Designing an antibody Fv against RecX

The starting design is an antibody Fv that sits on a mostly helical surface of the regulatory protein RecX from Candidatus Glomeribacter gigasporarum. Nothing here is measured in the laboratory: all structures and effects on binding are computational predictions.

Target sequence: MSDARFAEHLVAQRAARFGVRKIIAELKQHAVDEAQLAVLSAQLRESELARARAVWQKKYGSAPKTPAERARQMRFLAMRGFEADTLHPLFKNNL

Starting design: VH: EVQLEQSGAELMKPGASVKISCKATGYILKYYITEWIKQRPGHSLEWIGEIDPLKGKAYYNEKVKGKVTFTADASSNTAYMQLSSLTSEDSAVYYCARFDWALDYWGQGTTLTVSS VL: DIELTQSPATLSVTPGDSVSLSCRASQSAIWFLHWYQQKSHESPRLLIKYVKSLESGIPSRFSGSGSGTDFTLSINSVETEDFGVYFCQQNWEKPSTFGGGTKLDIK

In silico complex, binder last:
Amino acid sequence: MSDARFAEHLVAQRAARFGVRKIIAELKQHAVDEAQLAVLSAQLRESELARARAVWQKKYGSAPKTPAERARQMRFLAMRGFEADTLHPLFKNNL
Amino acid sequence: EVQLEQSGAELMKPGASVKISCKATGYILKYYITEWIKQRPGHSLEWIGEIDPLKGKAYYNEKVKGKVTFTADASSNTAYMQLSSLTSEDSAVYYCARFDWALDYWGQGTTLTVSS
Amino acid sequence: DIELTQSPATLSVTPGDSVSLSCRASQSAIWFLHWYQQKSHESPRLLIKYVKSLESGIPSRFSGSGSGTDFTLSINSVETEDFGVYFCQQNWEKPSTFGGGTKLDIK
């Protein structure tokens, strides 16, 4: 498997469960070149809101009823590697 | 309009106890975590802890374990912090603050002076 | 505990200058980092939440950046009402902690 195909395969295996921060960190451990990292990072960020919503739907499925519950749900998604720019719009307007 | 109104300044002797109130207006207190912060002159802000009235749970900074108790009363929409066994180290301004994304509204502060 | 170190302790500027205030965490706070302003004899006021999300009613000359352990509050063209003390706060890990503050003074 070429390095380029390996990186695309890893992203495909991880994107349903993890945010861009976690996926890029894992790709860096496999010595993926910087040009490919930039391309994959941009692609992951473009889809990240939809992917974060899917992970949220599977784990919780109902909107938080209190600010404390919202913070707990956001913390779970932050641990999965989703970024603030994704999670603020998600919990503000997009659940 | 969201507002947190704290009880007035207190002058206390060492060994006494004091209870500081934090009355919420413009929102239902039990659905929000209320945090308590200490500020001594010349020192930074120090997180004392928080209360989640809906879950009936309070969390305390280890540094204040056994000194501080948080309560909340839904009928008066008021949170309380009790400090016991007062010493001069307890002289500070104490704030309550509402958690919503971050500490978005703060009380005006309650000055506590503990002198012999 | 996550310790937050703010620098400089004091920053003297002329209105119209642009400034950056540093907050460094002893271990990662990821992006659970917030900024507050406290003027003399007042309560702190929330400026920025989650590194860069500007609180409603805060002027756009304020901005935040950073992640992990290094965070910055920037003020573009300081105005006279901006003088005061600025605190960073993390709430990623309990206990929540605040930095020591940066005092923004008029030169």

Binder residues are marked HC (heavy chain) or LC (light chain), and unmarked residues belong to the target. Numbering runs sequentially along each chain and follows no antibody scheme.

The heavy chain covers the start of one target helix. HC Tyr32 rests on Pro67, HC Ile33 on Ala68 and HC Phe99 on Ala71, while HC Asp100 forms a salt bridge with Arg70. HC Trp101 reaches from Arg70 and Met74 across to His88, Phe91 and Lys92. HC Lys55 lies close to Arg72, which has the same charge.

The light chain takes over further along that helix. LC Tyr50 lies on Met74, while LC Trp31, LC Phe32 and LC Trp92 cover the surface around Arg75, Ala78 and Met79. LC Lys52 pairs with Asp85. Each mutant is compared with the parent sequence, meaning the best design up to that point.

Mutant 1. HC Tyr32→Leu, in CDR-H1, is predicted to be strongly deleterious. The tyrosine packs against Pro67, and with leucine the complex can no longer be placed reliably. Proline rings stack well on aromatic faces, so the loss of a flat partner is a plausible cause, though there are no trustworthy new contacts to confirm it.

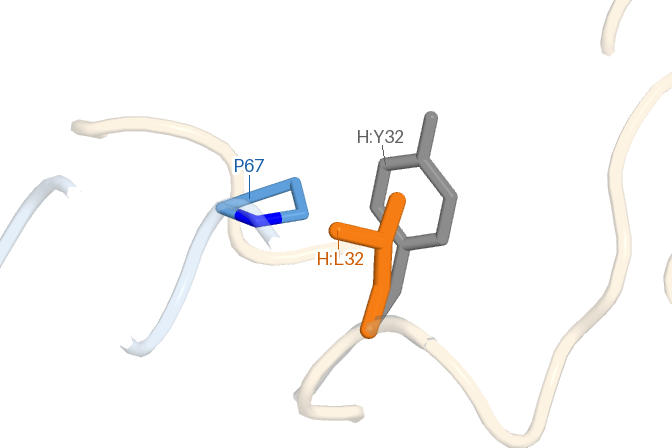
HC Tyr32→Leu beside target Pro67, with the mutant laid onto the parent's pose, the old side chain in gray, the new one in orange and the target in blue. Here and below, any dashes link polar atoms that lie close in one sampled model; the discussion ignores those that don't recur across predictions.

Mutant 2. With LC Phe32→Leu, in CDR-L1, computed binding goes down sharply. The phenylalanine lies against Arg75 and Ala78, whereas the mutant has no dependable binding mode. Leucine is also hydrophobic, which suggests that the site needs the breadth or flatness of a ring as well.

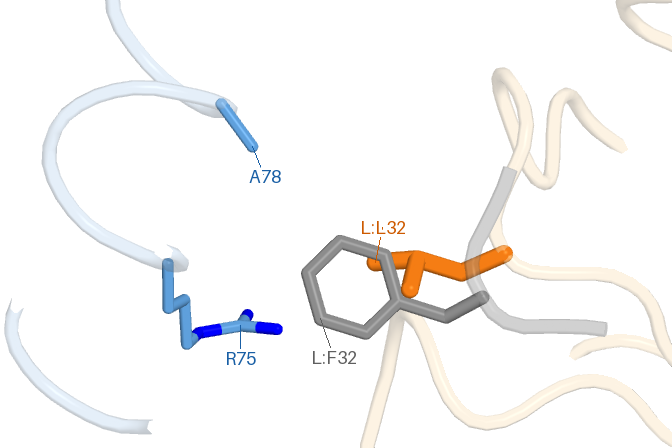
LC Phe32→Leu with target Arg75 and Ala78.

Mutant 3. HC Asp52→Ser, in CDR-H2, is predicted to be neutral. The aspartate only grazes Ala68, and the serine makes no lasting contact with the target. Elsewhere, LC Lys52 gains packing against Asp85. The acid seems to contribute little from this peripheral position, and the parent sequence is unchanged.

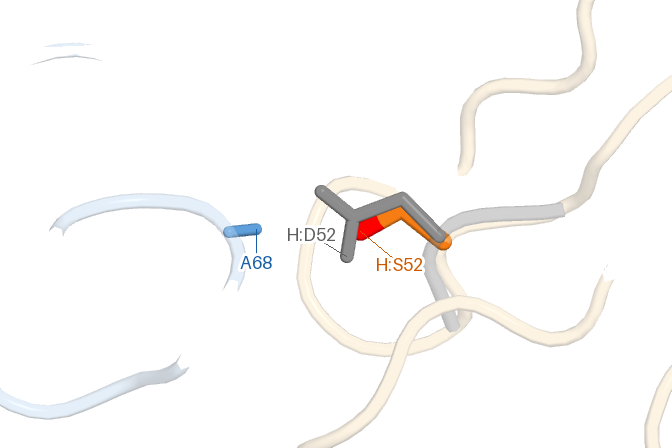
HC Asp52→Ser near target Ala68.

Mutant 4. LC Ile30→Asp, in CDR-L1, scores below the parent sequence. The isoleucine brushes Arg21, and the aspartate forms a salt bridge with it, so the contacts alone do not explain the decline. A charge pair at the edge of an interface competes with water and may not repay the removal of a hydrophobic side chain.

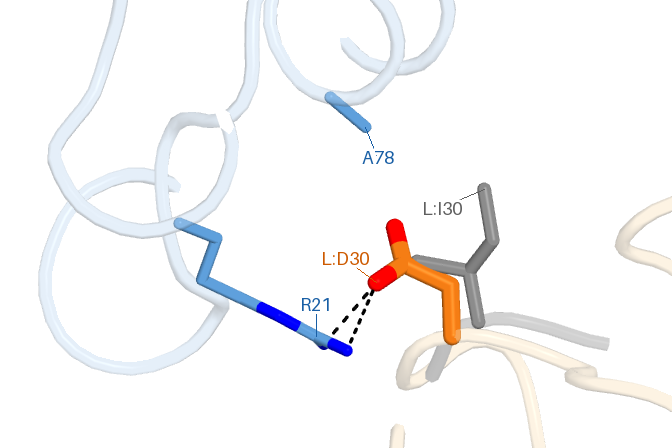
LC Ile30→Asp with target Arg21 and Ala78.

Mutant 5. HC Leu54→Met, in CDR-H2, leaves computed binding about level. Both side chains only skim Thr66, in the loop before the helix. HC Asp52 gains a salt bridge with Arg72, but other contacts fade: HC Asp100 on Pro67, HC Trp101 on Lys92, and the hydrogen bond from LC Trp31 to the backbone of Phe82. This rearrangement brings no net benefit, and leucine stays.

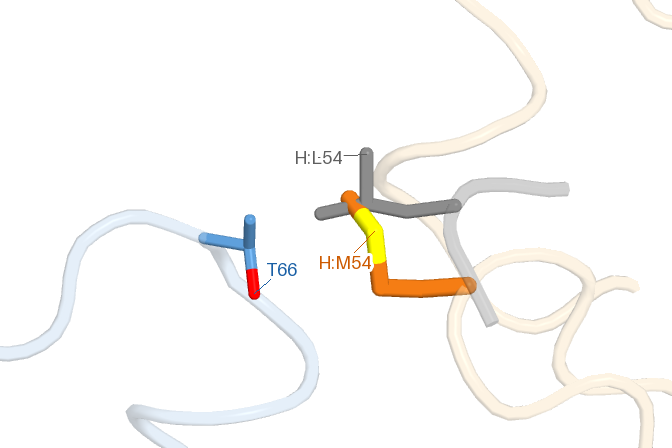
HC Leu54→Met next to target Thr66.

Mutant 6. LC Phe32→Tyr is predicted to weaken binding greatly. The ring still meets Ala78 but loses Arg75, while HC Asp100 loses its packing on Pro67 and HC Trp101 comes away from Phe91. The added hydroxyl may not fit, shifting the whole Fv. Together with the leucine mutant, this points to a site that is particular about both shape and polarity.

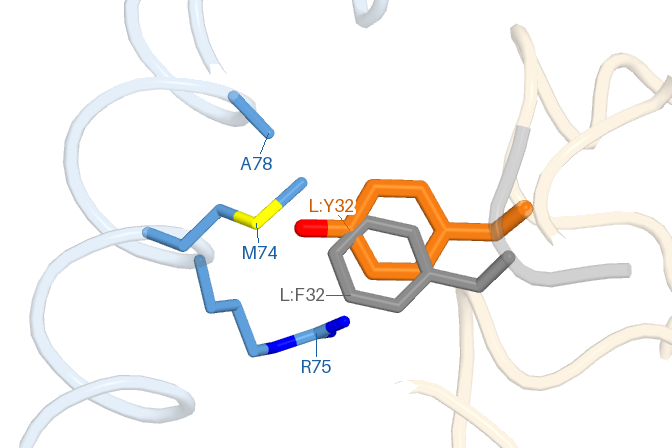
LC Phe32→Tyr with target Met74, Arg75 and Ala78.

Mutant 7. With LC Trp31→Phe, in CDR-L1, the modelled interaction gets stronger. The tryptophan packs against Met74, Ala78, Glu83, Ala84 and Leu87, and donates a hydrogen bond to the backbone of Phe82. Phenylalanine keeps Ala78, Glu83 and Ala84 and gives up the rest. The contacts do not account for the gain, although the smaller ring might sit more comfortably in this recess. The mutant becomes the parent sequence.

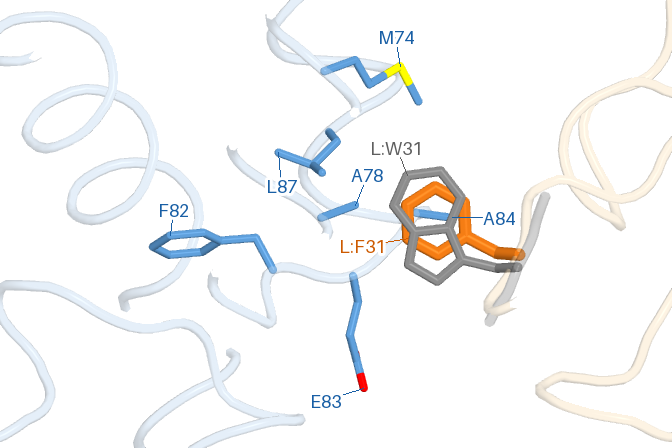
LC Trp31→Phe among target Met74, Ala78, Phe82, Glu83, Ala84 and Leu87.

Mutant 8. LC Tyr50→Phe, in CDR-L2, scores far below the parent sequence. The tyrosine packs on Met74, and without its hydroxyl the Fv finds no reliable placement. No hydrogen bond to the target is seen for that hydroxyl, so its role is unexplained. It could help organize the binder's own loops. Evidently tyrosine and phenylalanine cannot be assumed to be interchangeable in either direction.

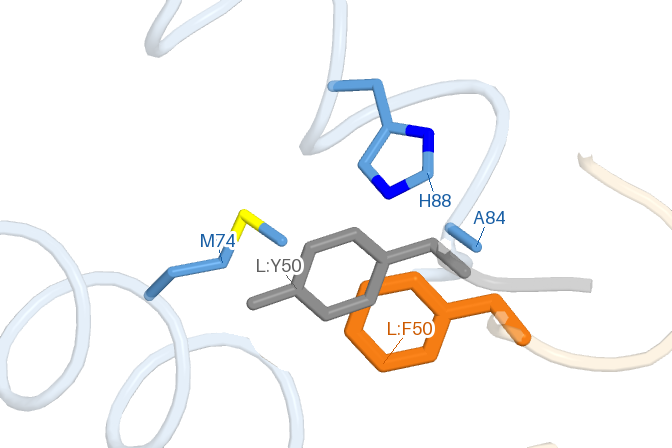
LC Tyr50→Phe with target Met74, Ala84 and His88.

Mutant 9. Computed binding goes down steeply with HC Ile33→Tyr, in CDR-H1. The tyrosine keeps the contact with Ala68 and adds a hydrogen bond to Arg72, while HC Trp101 loses Lys92. One reading is that the longer side chain props the heavy chain out of position, at a cost that the new hydrogen bond cannot cover.

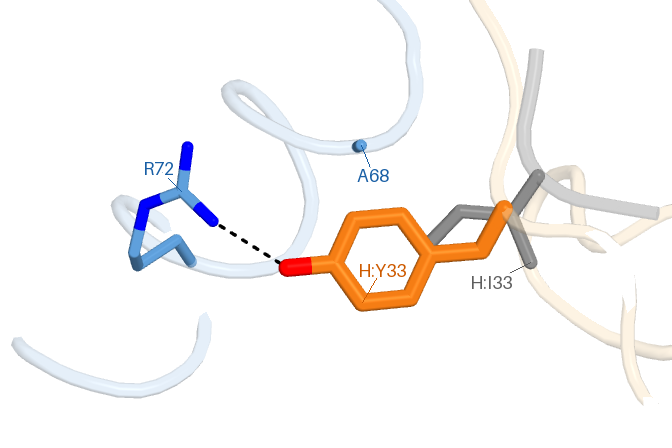
HC Ile33→Tyr with target Ala68 and Arg72.

Mutant 10. HC Tyr31→Gly, also in CDR-H1, is predicted to weaken binding by a wide margin. In the current parent sequence this tyrosine packs against Thr66, whereas glycine makes only glancing contact with Thr66 and Pro67. LC Ile30 also loses its packing on Arg21. Removing the ring takes away contact surface, and glycine may loosen the loop as well.

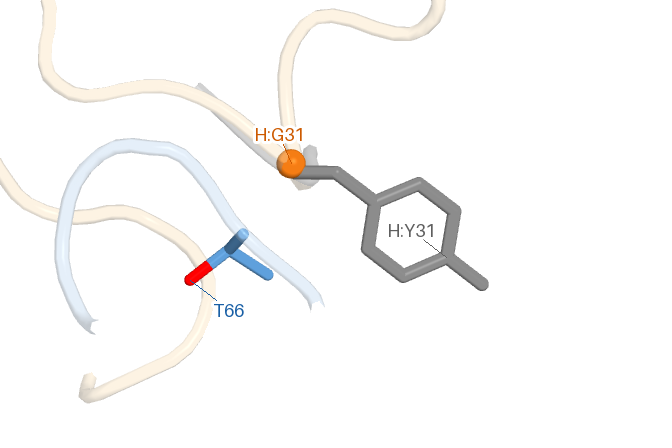
HC Tyr31→Gly beside target Thr66.

Mutant 11. For HC Asp100→Phe, in CDR-H3, the modelled interaction gets much weaker. The aspartate packs on Pro67 and forms the salt bridge with Arg70, and the mutant has no credible docked arrangement. Phenylalanine both removes the charge and adds bulk, so either could be responsible. A small acid appears well suited to this place beside the arginine.

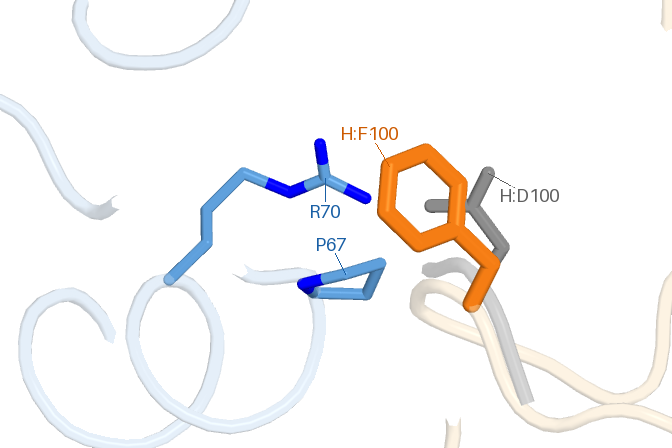
HC Asp100→Phe, laid onto the parent's pose, with target Pro67 and Arg70.

Mutant 12. HC Trp101→Tyr, in CDR-H3, is predicted to be deleterious. Tyrosine still packs on Arg70 and Met74 and gains a hydrogen bond to Arg70, but it no longer meets His88, Phe91 or Lys92. The larger indole probably earns its place by spanning both helical stretches of the target.

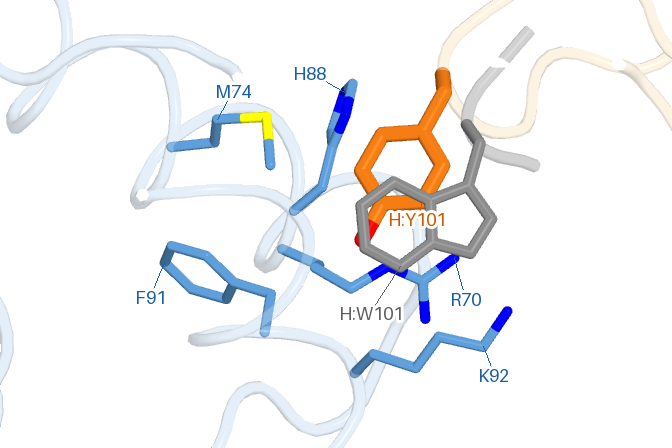
HC Trp101→Tyr among target Arg70, Met74, His88, Phe91 and Lys92.

Mutant 13. With HC Tyr31→Lys, computed binding goes down, though less than it does with glycine. Lysine packs against Thr66 just as tyrosine does, so the difference is not visible in the contacts. The order of the variants suggests that side-chain bulk helps here and that a ring serves better than a flexible, charged chain. Positive charge may also be unwelcome near this basic part of the target.

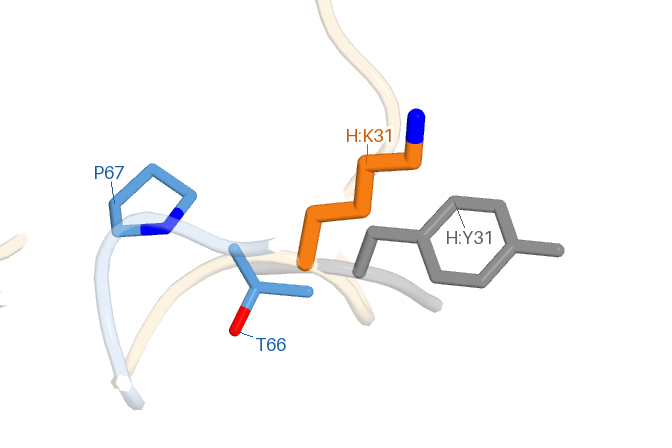
HC Tyr31→Lys with target Thr66 and Pro67.

Mutant 14. LC Asn91→Met, in CDR-L3, is predicted to be beneficial. Neither side chain has a persistent contact with the target, so the interface offers no direct explanation. Methionine may improve packing within the Fv and steady the neighboring loops. The edit joins LC Phe31 in the new parent sequence.

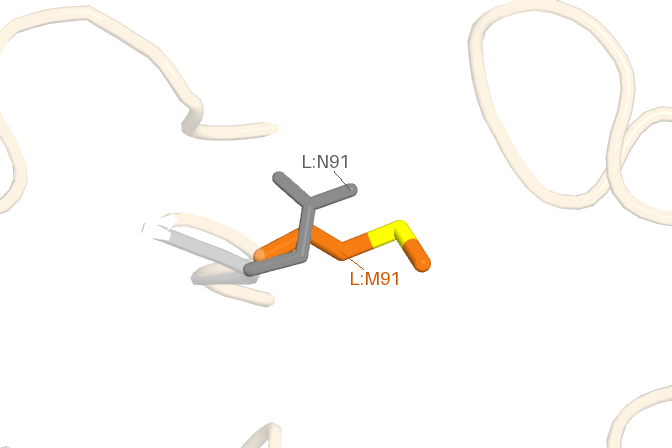
LC Asn91→Met, with no target residue close enough to be drawn.

Mutant 15. HC Leu54→Tyr in CDR-H2 and LC Ser53→Tyr in CDR-L2, made together, are predicted to strengthen binding. HC Tyr54 packs against Thr66, which leucine only skims. LC Tyr53 keeps the serine's contact with His88 and adds hydrogen bonds to Asp85 and the backbone of Ala84. LC Phe32 also gains packing on Met74. Both tyrosines plausibly bridge gaps that the shorter side chains leave, but neither is tested alone, so the gain belongs to the pair. Both are carried forward.

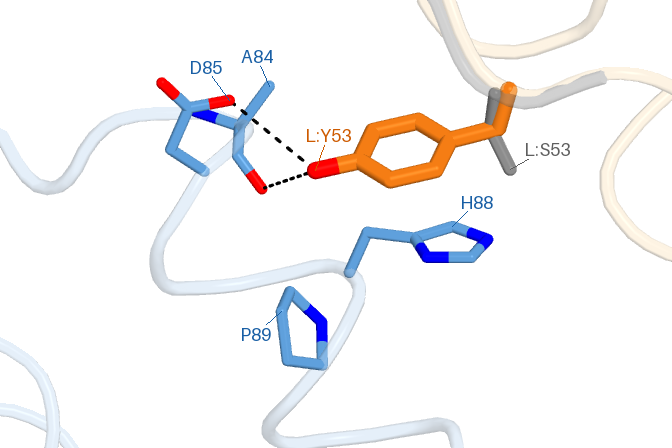
LC Ser53→Tyr with target Ala84, Asp85, His88 and Pro89.

Mutant 16. LC Trp92→Met, in CDR-L3, scores about the same as the parent sequence. Methionine retains the packing on Arg75 and the hydrogen bond to it, which comes from the binder's backbone and so needs no particular side chain. Packing on Ala78 and Met79 disappears, as does the contact of LC Phe32 with Met74. The Arg75 contacts may be the more important part of this position's role. With no gain, tryptophan stays.

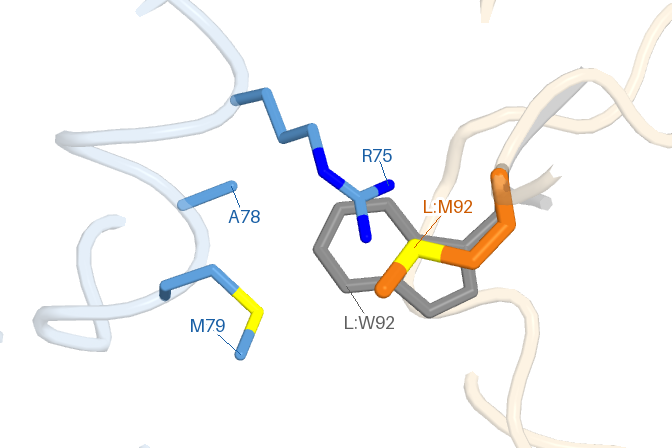
LC Trp92→Met with target Arg75, Ala78 and Met79.

The best design overall is mutant 15, which carries HC Leu54→Tyr, LC Trp31→Phe, LC Ser53→Tyr and LC Asn91→Met. It scores far above the starting design, and its interface is predicted with confidence.

Final design: VH: EVQLEQSGAELMKPGASVKISCKATGYILKYYITEWIKQRPGHSLEWIGEIDPYKGKAYYNEKVKGKVTFTADASSNTAYMQLSSLTSEDSAVYYCARFDWALDYWGQGTTLTVSS VL: DIELTQSPATLSVTPGDSVSLSCRASQSAIFFLHWYQQKSHESPRLLIKYVKYLESGIPSRFSGSGSGTDFTLSINSVETEDFGVYFCQQMWEKPSTFGGGTKLDIK

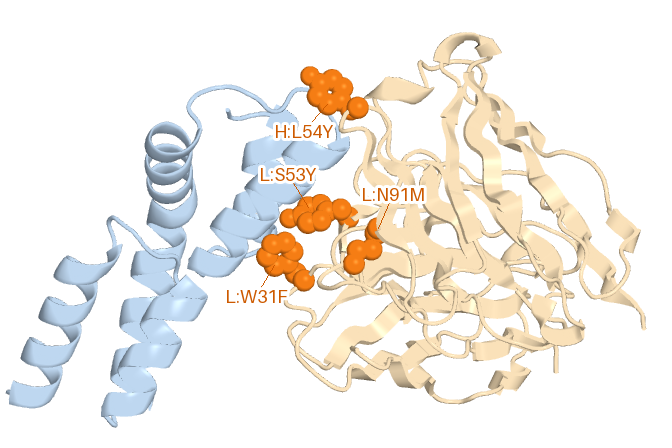
The final complex, with the target in pale blue, the binder in pale orange and the side chains that differ from the start as orange spheres.

For this surface of RecX, the predictions favor closely fitted aromatic side chains along the helix from Pro67 to Met79, supported by a well-placed acid. On the heavy chain, that means HC Tyr31 on Thr66, HC Tyr32 on Pro67, the more compact HC Ile33 on Ala68, HC Asp100 against Arg70, and HC Trp101 reaching across to His88, Phe91 and Lys92. On the light chain, they favor phenylalanine at both LC 31 and LC 32 around Ala78, and tyrosine at LC 50 on Met74. Methionine is preferred to asparagine at LC 91, away from the target, and tyrosines at HC 54 and LC 53 are favored as a pair. HC 52 and LC 92 tolerate the replacements tried.

The predictions argue against trading the rings at HC 31, HC 32 or LC 32 for non-aromatic side chains, shrinking HC Trp101, or putting a ring at HC 33 or HC 100. They also disfavor adding a hydroxyl at LC 32 or removing the one at LC 50. Finally, a new polar contact is not enough to justify an edit: LC Asp30, HC Tyr33 and HC Tyr101 each make one with a target arginine, and each lowers computed binding.